The target was a type II toxin-antitoxin system MqsR family toxin from Lactobacillaceae.

Target sequence: MSCASQSTIKRFLIDFKKSLANGNWEIVQRREEYARLSMTPSAAKIILMELTPDDYVSGPENDRDRVGEFLWKFHKDGVLENDLYIKLKLIEDHAKVISFHETIYD

Starting antibody Fv, with VH and VL each numbered sequentially: VH: QVQLQQSGAELVKPGASVKISCKASGVTFTDNYMNWVKQRPGKGLEWIGQINPKNGKTNYNGKFKGKATLTADKSSSTAYMQLSSLSSEDSAVYFCARLNLDTDVDAMDYWGQGTSVTVSS VL: DIQMTQTTSSLSASLGDRVTISCRASQDISYKLNWYQQKPDGTVKLLIYYADDLFSGVPSRFSGSGSGTDYSLTISNLEQEDIATYFCQQDLYYPLTFGGGTKLEIK

Structure prediction before any mutation:
Amino acid sequence: MSCASQSTIKRFLIDFKKSLANGNWEIVQRREEYARLSMTPSAAKIILMELTPDDYVSGPENDRDRVGEFLWKFHKDGVLENDLYIKLKLIEDHAKVISFHETIYD
Amino acid sequence: QVQLQQSGAELVKPGASVKISCKASGVTFTDNYMNWVKQRPGKGLEWIGQINPKNGKTNYNGKFKGKATLTADKSSSTAYMQLSSLSSEDSAVYFCARLNLDTDVDAMDYWGQGTSVTVSS
Amino acid sequence: DIQMTQTTSSLSASLGDRVTISCRASQDISYKLNWYQQKPDGTVKLLIYYADDLFSGVPSRFSGSGSGTDYSLTISNLEQEDIATYFCQQDLYYPLTFGGGTKLEIK
Repeated sequence: MSCASQSTIKRFLIDFKKSLANGNWEIVQRREEYARLSMTPSAAKIILMELTPDDYVSGPENDRDRVGEFLWKFHKDGVLENDLYIKLKLIEDHAKVISFHETIYD
Repeated sequence: QVQLQQSGAELVKPGASVKISCKASGVTFTDNYMNWVKQRPGKGLEWIGQINPKNGKTNYNGKFKGKATLTADKSSSTAYMQLSSLSSEDSAVYFCARLNLDTDVDAMDYWGQGTSVTVSS
Repeated sequence: DIQMTQTTSSLSASLGDRVTISCRASQDISYKLNWYQQKPDGTVKLLIYYADDLFSGVPSRFSGSGSGTDYSLTISNLEQEDIATYFCQQDLYYPLTFGGGTKLEIK
């Protein structure tokens, strides 16, 4: 599994945040099998804008269900006393939030 | 002026450990990764790993996991690399180099002068 | 790991010459390619980042080019101070890796 360098992660986040700022983004609609946080899209956007390369977990990883699309995973500690698991895609200039939920230990 | 000052040359015995320092001045120490690079004569350059002094996060070249340990002290603006269980293959010049993530450079823009480590019986 | 290859280990040229040093990656590195200069006294300096961007303070006779897997460093109007070994380095994926170096000598 390839591990992106800090400069590579930084460039991804710059591009992702540009799409966020331009309004070209979406949160994938939650399904009942996902963990839920009581958090508005506006609150989520603030947290996403604060991501740094040090929050990186893995990526780019192939999305098995969408050939040519890549998943980027992040972990953000201490957000409102929660640790968050975050999974993102950037498709050209369109940002998608695939997962945004409390990290479940055990 | 940006400067990375490394500790002096080391002559050590096989099986020992050594700790090399890299003191930064003229740069924001805590906002950038400090990288370490090995150069053996005629062998080119090998990236060992990097540390973020702000939070202690490290990334290691798998070849050097268990050999090198990276640490940093924010109060003295100094990064350290400890090499353990030294053998003749560890004889080399070791550089620190800061990764500039503050601008679009995204490269190791300033390097220390190098520290020679010689492992001999 | 991404392997970086500089097939020319040593290059001899005259003052005022134009020289080109080649670097090849084992896979597409999307311009994530830097060039470093190591002087005979061992000091290392960044020359070029992101394949073709000139680092601050580096003379304009240095230039970078390339894409995909193939990259080059060009030195025009070679000067005595350009005697050095030149290394390419990819920074797309860990571990960060360097080419084997090209030593430039003056005839």

All structures and effects described here came from computational prediction and scoring of the interface, not from measurement.

The first candidate combined L to V at VH position 101, T to I at VH position 103 and Y to P at VL position 93. It scored far below the starting design, which remained the incumbent. No reliable complex emerged. The original VH residues had hydrogen-bonded to target K10 through their backbones, while VL Y93 had rested against target S2, C3, A4 and P60. Proline may have cost that aromatic surface and constrained the loop.

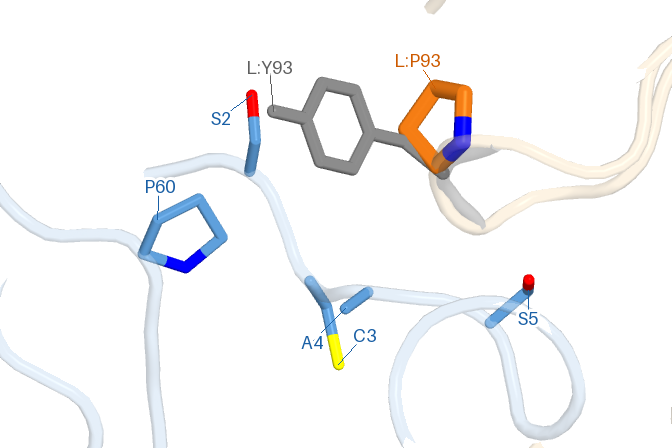
Y to P at VL position 93, overlaid on the earlier pose near target S2, C3, A4 and P60, with the old side chain gray, the new one orange and target residues blue. Throughout, dashed lines are the polar contacts of just the one model drawn; the discussion ignores those that don't recur across predictions.

Three VL substitutions, K to T at position 32, L to Q at position 92 and L to F at position 96, ranked far lower. Their placement on the target was uncertain. VL K32 had hydrogen-bonded to target S7 and touched T8, contacts that a short threonine might not reach. VL L92 had bonded to target S5 and T8 through its backbone, and VL L96 had only grazed S5.

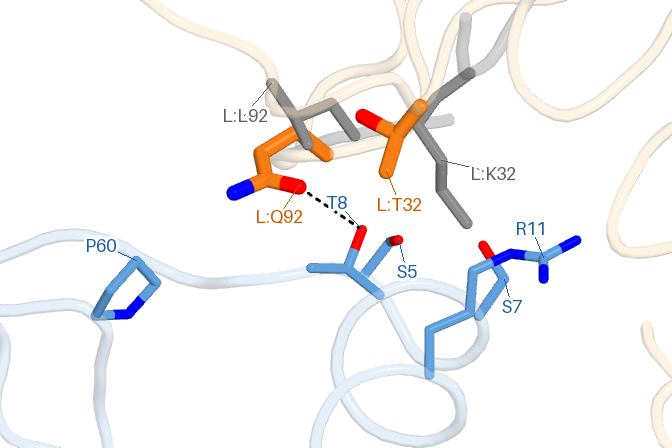
L to Q at VL position 92 and K to T at VL position 32, near target S5, S7, T8 and R11.

N to G at VH position 55, with D to G at VL position 91 and Y to R at VL position 93, was predicted to be severely damaging. The antibody found no convincing orientation. VH N55 had hydrogen-bonded to target D54, and VL D91 to target S5, S7 and T8. Glycine offers no side-chain bonds and loosens a backbone, which may have unsettled this polar network.

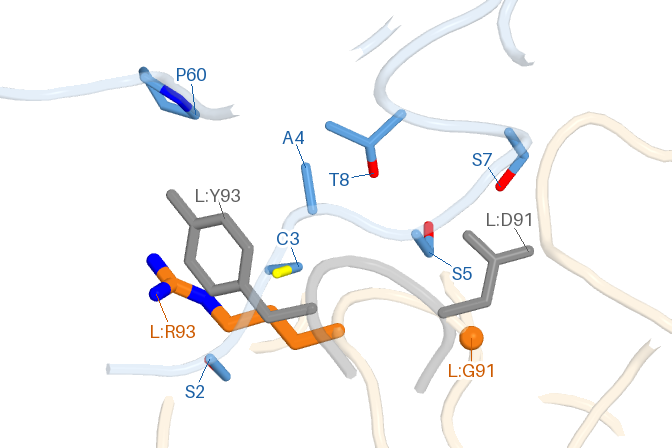
Y to R at VL position 93 and D to G at VL position 91, near target S2 to S5, S7 and T8.

The next candidate carried L to N at VH position 99, D to S at VL position 91 and Y to W at VL position 94, and scored far below the incumbent. Its complex could not be modelled with confidence. VH L99 had only brushed target Q6, whereas VL Y94 had lain along target C3, A4 and S5. Tryptophan might have crowded that stretch, or serine might have been a poor substitute for the carboxylate of VL D91.

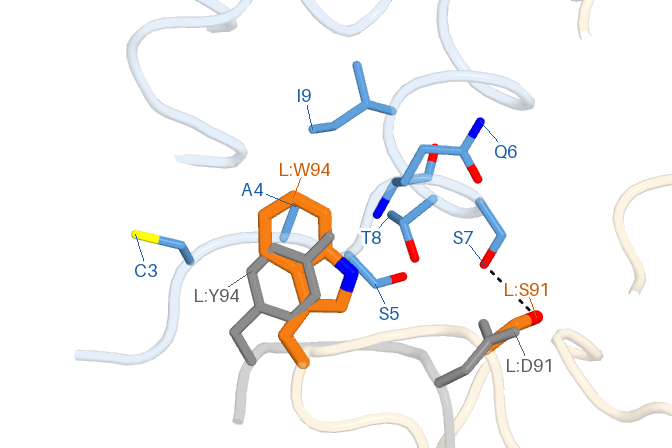
Y to W at VL position 94 and D to S at VL position 91, near target C3 to I9.

Q to Y at VH position 50, N to Y at VH position 55 and Y to D at VL position 94 were together predicted to be advantageous, and this candidate became the incumbent. VH Y50 packed against target Q6, which the glutamine had scarcely reached. VH N35 gained a hydrogen bond to Q6, and VH Y33 gained contacts with target P53 and the D54 backbone.

There were losses too. VH Y55 gave up the asparagine's bond to target D54, VH L101 left target S7 and K10, and VL D94 kept only the backbone bond to target C3. A snugger fit around target Q6 may have outweighed these, though no substitution was tested alone.

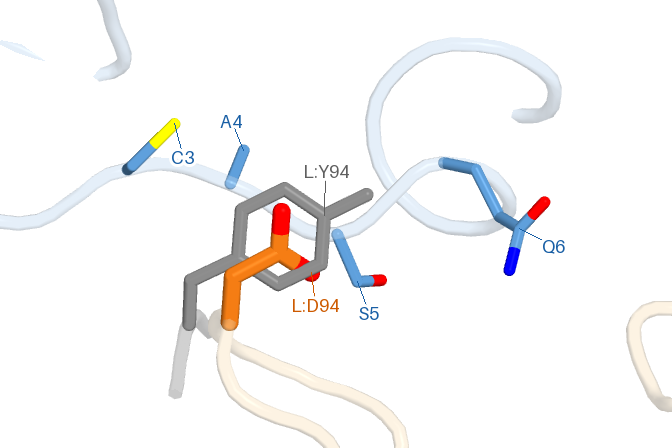
Y to D at VL position 94, beside target C3, A4, S5 and Q6.

With Y to W at VH position 55, L to Y at VL position 92 and D to E at VL position 94, the design ranked lower. VH W55 remained at the fringe of target D54, and VL E94 preserved the backbone bond to target C3. VL Y92 still bonded to target S5 and T8, though less extensively to S5. The larger side chains gained no contacts, but so small a difference hardly explained the decline.

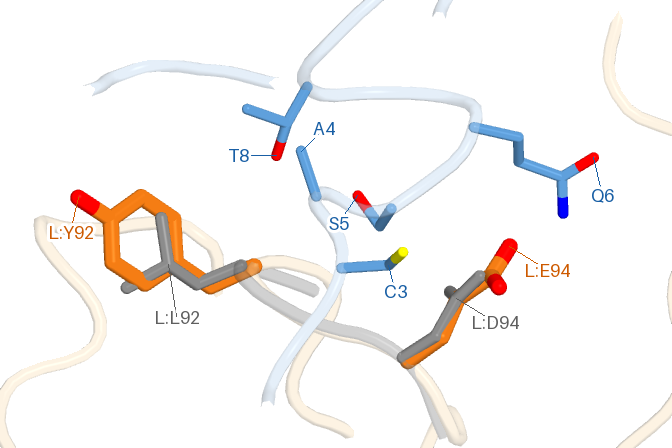
L to Y at VL position 92 and D to E at VL position 94, near target C3 to Q6 and T8.

A candidate with Y to L at VH position 33, Y to H at VH position 50 and D to R at VH position 106 scored far below the incumbent. No dependable binding mode was found. Both tyrosines had packed against target Q6, and VH D106 had formed salt bridges with target K10 and R11. Arginine there would bring positive charges together, a plausible source of repulsion.

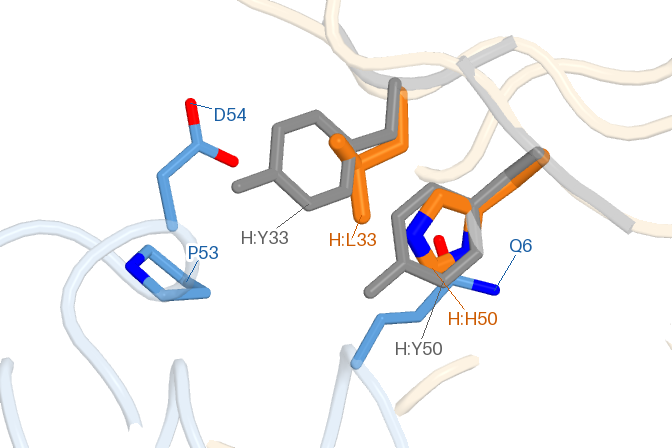
Y to L at VH position 33 and Y to H at VH position 50, overlaid on the earlier pose near target Q6, P53 and D54.

L to E at VH position 101, D to R at VL position 91 and L to P at VL position 92 ranked far lower. The prediction did not settle on a complex. Glutamate replaced a nonpolar contact with target P53. The VL substitutions put a long cation and a rigid proline into the segment whose backbone had bonded to target S5, S7 and T8, perhaps distorting it.

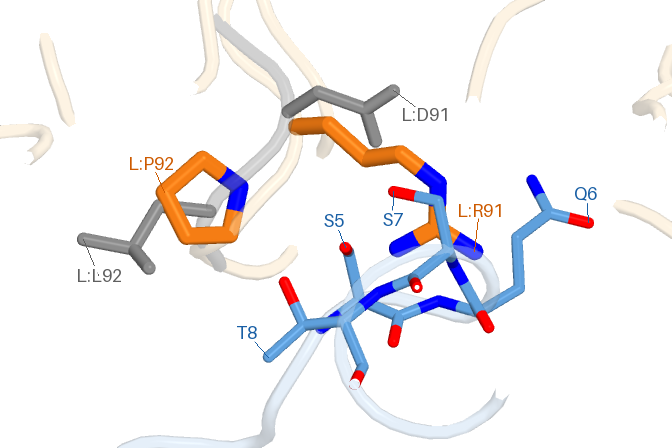
D to R at VL position 91 and L to P at VL position 92, overlaid on the earlier pose near target S5 to T8.

The combination of L to D at VH position 101, D to Q at VH position 104 and L to K at VL position 92 was predicted to be highly damaging. Its docking remained unresolved. Neutral glutamine could not reproduce the salt bridge from VH D104 to target R11, and both leucines became charged, including the one against target P53. Any of these might have contributed.

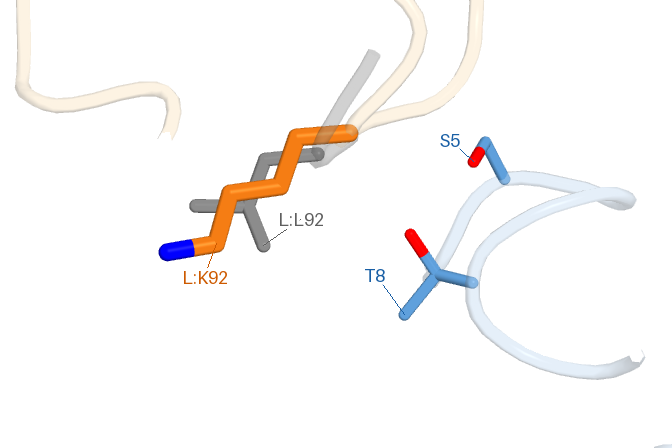
L to K at VL position 92, near target S5 and T8.

T to Q at VH position 103, D to K at VL position 52 and D to T at VL position 53 scored above the incumbent and were all carried forward. VH Q103 kept the backbone hydrogen bond to target K10 but lost the one to R11. Neither VL position touched the target consistently, before or after. The contacts did not explain the gain, which might have reflected an indirect effect on loop shape or charge.

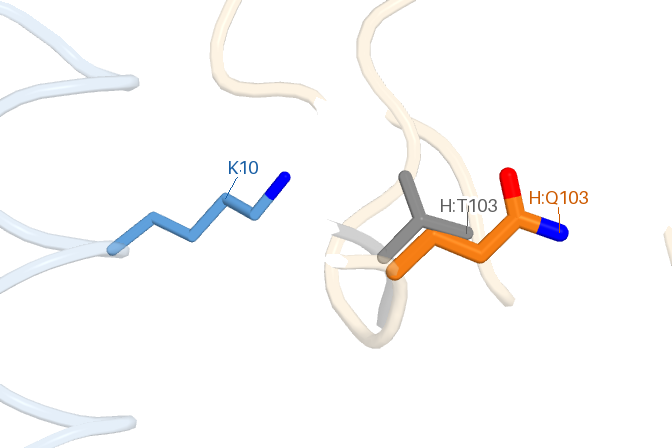
T to Q at VH position 103, beside target K10.

Next came D to L at VH position 104, D to T at VL position 91 and Y to H at VL position 93, which ranked far lower. No trustworthy interface was obtained. Leucine could not pair with target R11 as the aspartate had. Threonine may have disturbed the bonds to target S5 and S7, and histidine offered less surface to target S2, C3 and A4.

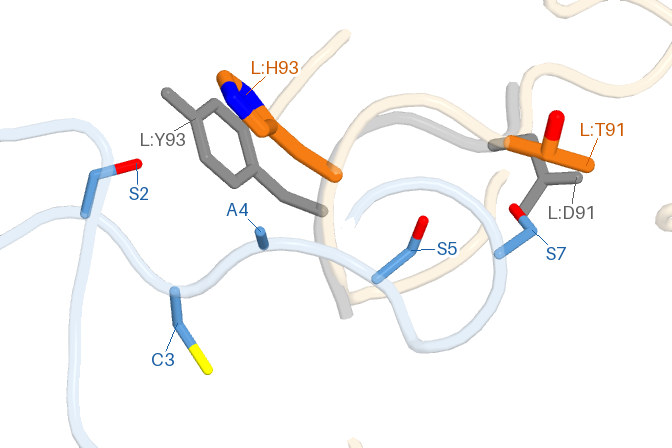
D to T at VL position 91 and Y to H at VL position 93, near target S2 to S5 and S7.

Far below the incumbent scored a candidate with L to D at VH position 99, D to Y at VH position 106 and L to M at VL position 92. It could not be positioned reliably. VH L99 had by then been packing against target Q6, S7 and K10, where a carboxylate might be costly to bury. Tyrosine also removed the charge that had paired with target K10 and R11.

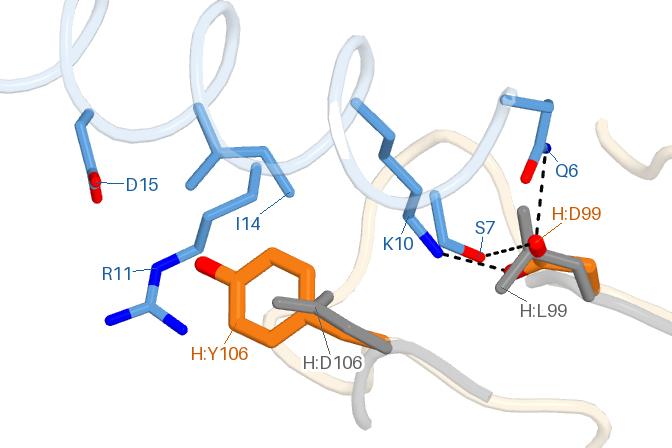
D to Y at VH position 106 and L to D at VH position 99, near target Q6, S7, K10 and R11.

Y to K at VH position 50, D to S at VH position 106 and D to Y at VL position 94 were predicted to be strongly damaging. The bound arrangement was unclear. Tyrosine at VL position 94 had been accommodated in the starting design, so suspicion fell more on losing the ring against target Q6 or the salt bridges to target K10 and R11.

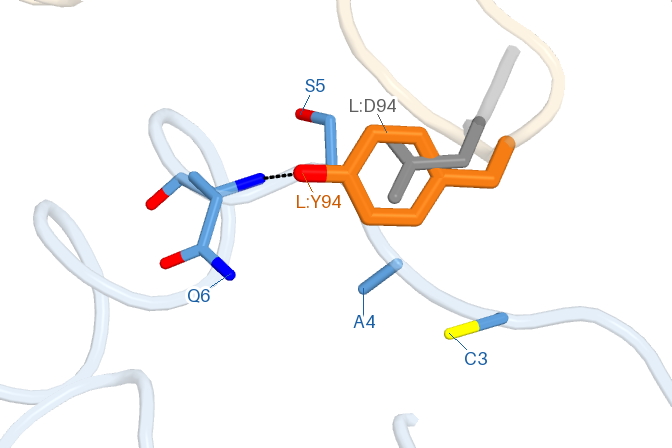
D to Y at VL position 94, near target C3 to Q6.

Three VH substitutions, Y to F at position 33, L to N at position 99 and L to I at position 101, ranked far lower. VH F33 still packed against target Q6 and P53 but lacked the hydroxyl to bond with D54. VH N99 traded its packing for a hydrogen bond to target S7, and VH I101 left target P53 and merely skimmed K10. Target Q6 switched its hydrogen bond from VH N35 to VH Y50. New polar contacts apparently did not compensate for the lost ones and the thinner packing.

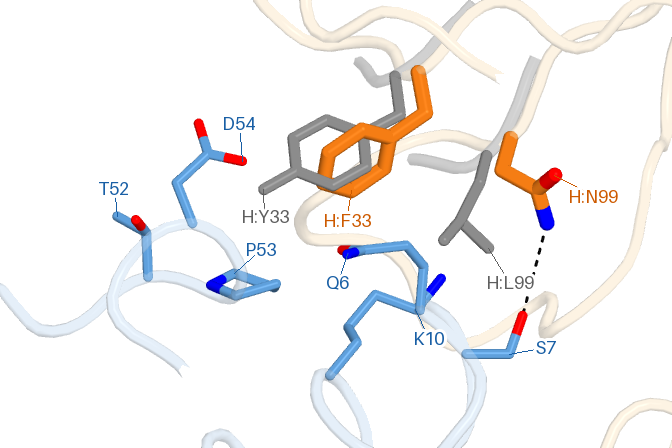
Y to F at VH position 33 and L to N at VH position 99, near target Q6, S7, K10, P53 and D54.

Y to I at VH position 33, L to F at VH position 101 and L to F at VL position 92 scored far below the incumbent. The phenylalanines added packing, VH F101 on target K10 and VL F92 on target T8. However, VH I33 retained only target Q6, losing P53 and D54. The bond from VH N35 to Q6 disappeared again, as did the packing of VH L99 on K10, suggesting that added bulk could not offset a disturbed center.

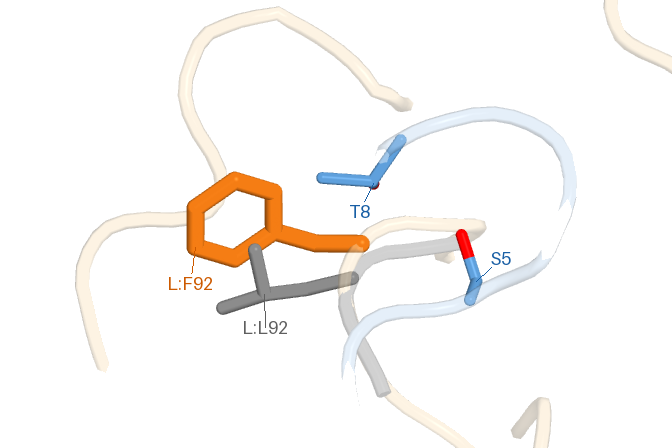
L to F at VL position 92, beside target S5 and T8.

Y to M at VH position 33, L to I at VH position 99 and D to G at VL position 94 were predicted to be tolerated, with no clear change, so the incumbent stayed. VH M33 made no hydrogen bonds to target D54 but packed against Q6, P53 and also K10, which VH I99 no longer reached. VL G94 kept the backbone bond to target C3. VH K54 and VH K57 gained salt bridges to target E50 and D77, respectively, and VH N52 bonded to target T52. These gains may have balanced the losses, which included VL bonds to target S5 and S7.

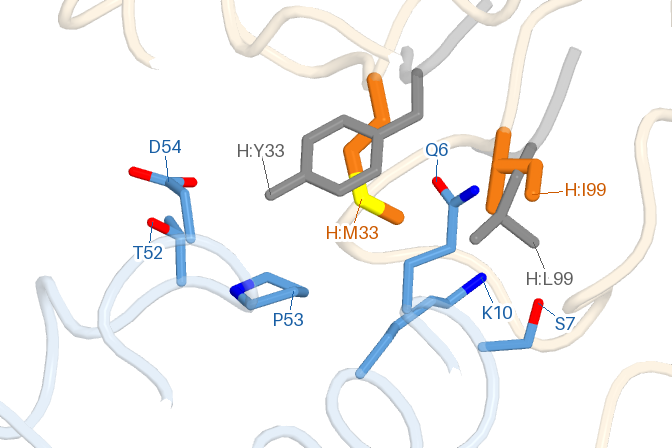
Y to M at VH position 33 and L to I at VH position 99, near target Q6, K10, T52, P53 and D54.

A candidate bearing N to T at VH position 100, D to V at VH position 106 and D to E at VL position 91 ranked far lower. It yielded no credible complex. VH N100 had bonded to target K10 through its backbone, and valine removed the neighboring salt bridges. Glutamate preserved the charge at VL position 91, but may have been too long for the bonds to target S5 and S7.

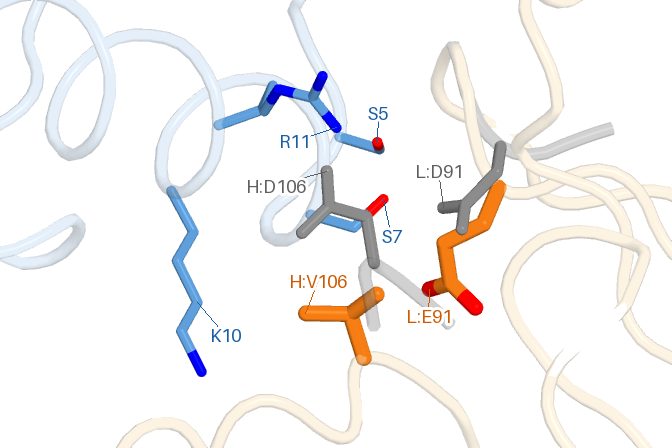
D to E at VL position 91 and D to V at VH position 106, near target S5, S7, K10 and R11.

Y to S at VH position 50, K to V at VH position 57 and D to L at VL position 94 scored far below the incumbent. VH S50 hydrogen-bonded to target Q6 instead of packing against it. VH V57 still touched target D54 but lost the bond to its backbone, while VL L94 added contact with target S5. Once more, VH N35 lost target Q6 and VH L99 lost K10, consistent with a looser fit around those residues.

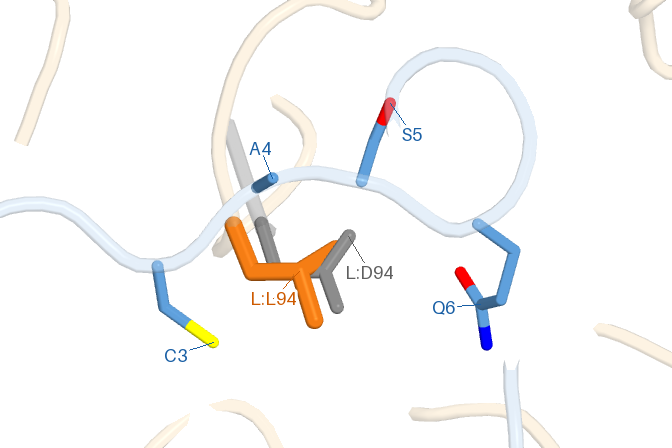
D to L at VL position 94, beside target C3 to Q6.

The best design overall was therefore the incumbent with Y50, Y55 and Q103 in VH and K52, T53 and D94 in VL. It ranked higher than the start, and its interface was predicted with moderate confidence.

Final sequences: VH: QVQLQQSGAELVKPGASVKISCKASGVTFTDNYMNWVKQRPGKGLEWIGYINPKYGKTNYNGKFKGKATLTADKSSSTAYMQLSSLSSEDSAVYFCARLNLDQDVDAMDYWGQGTSVTVSS VL: DIQMTQTTSSLSASLGDRVTISCRASQDISYKLNWYQQKPDGTVKLLIYYAKTLFSGVPSRFSGSGSGTDYSLTISNLEQEDIATYFCQQDLYDPLTFGGGTKLEIK

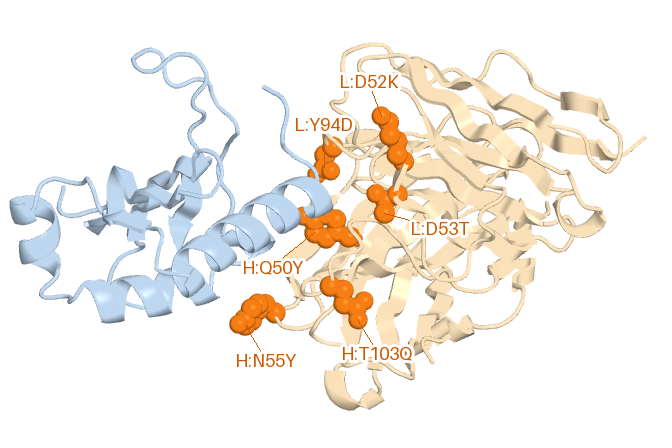
The final complex, with the target pale blue, the antibody pale orange and side chains that differ from the start as orange spheres.

The predictions favored enclosing target Q6 with an aromatic ring at VH position 50, a hydrogen bond from VH N35 and nonpolar packing from VH position 99. At VH position 33 they favored tyrosine, which bridged target Q6, P53 and D54, although methionine was tolerated in one combination. VH N52 and K57 supplied further bonds to target D54, and VH L101 covered P53. Target K10 and R11 were best met by aspartates at VH positions 104 and 106, supported by backbone bonds from the same loop.

Along target S2 to T8, the predictions favored VL D91, L92 and Y93, with VL K32 reaching S7. VL position 94 was more permissive, probably because its bond to target C3 used the backbone. Since substitutions always came in groups, these individual preferences remained inferences. The clearest things to avoid were replacing VL D91, VL Y93 or either of those VH aspartates, since every such candidate lost a well-defined complex, and exchanging the packing around target Q6 for small polar side chains.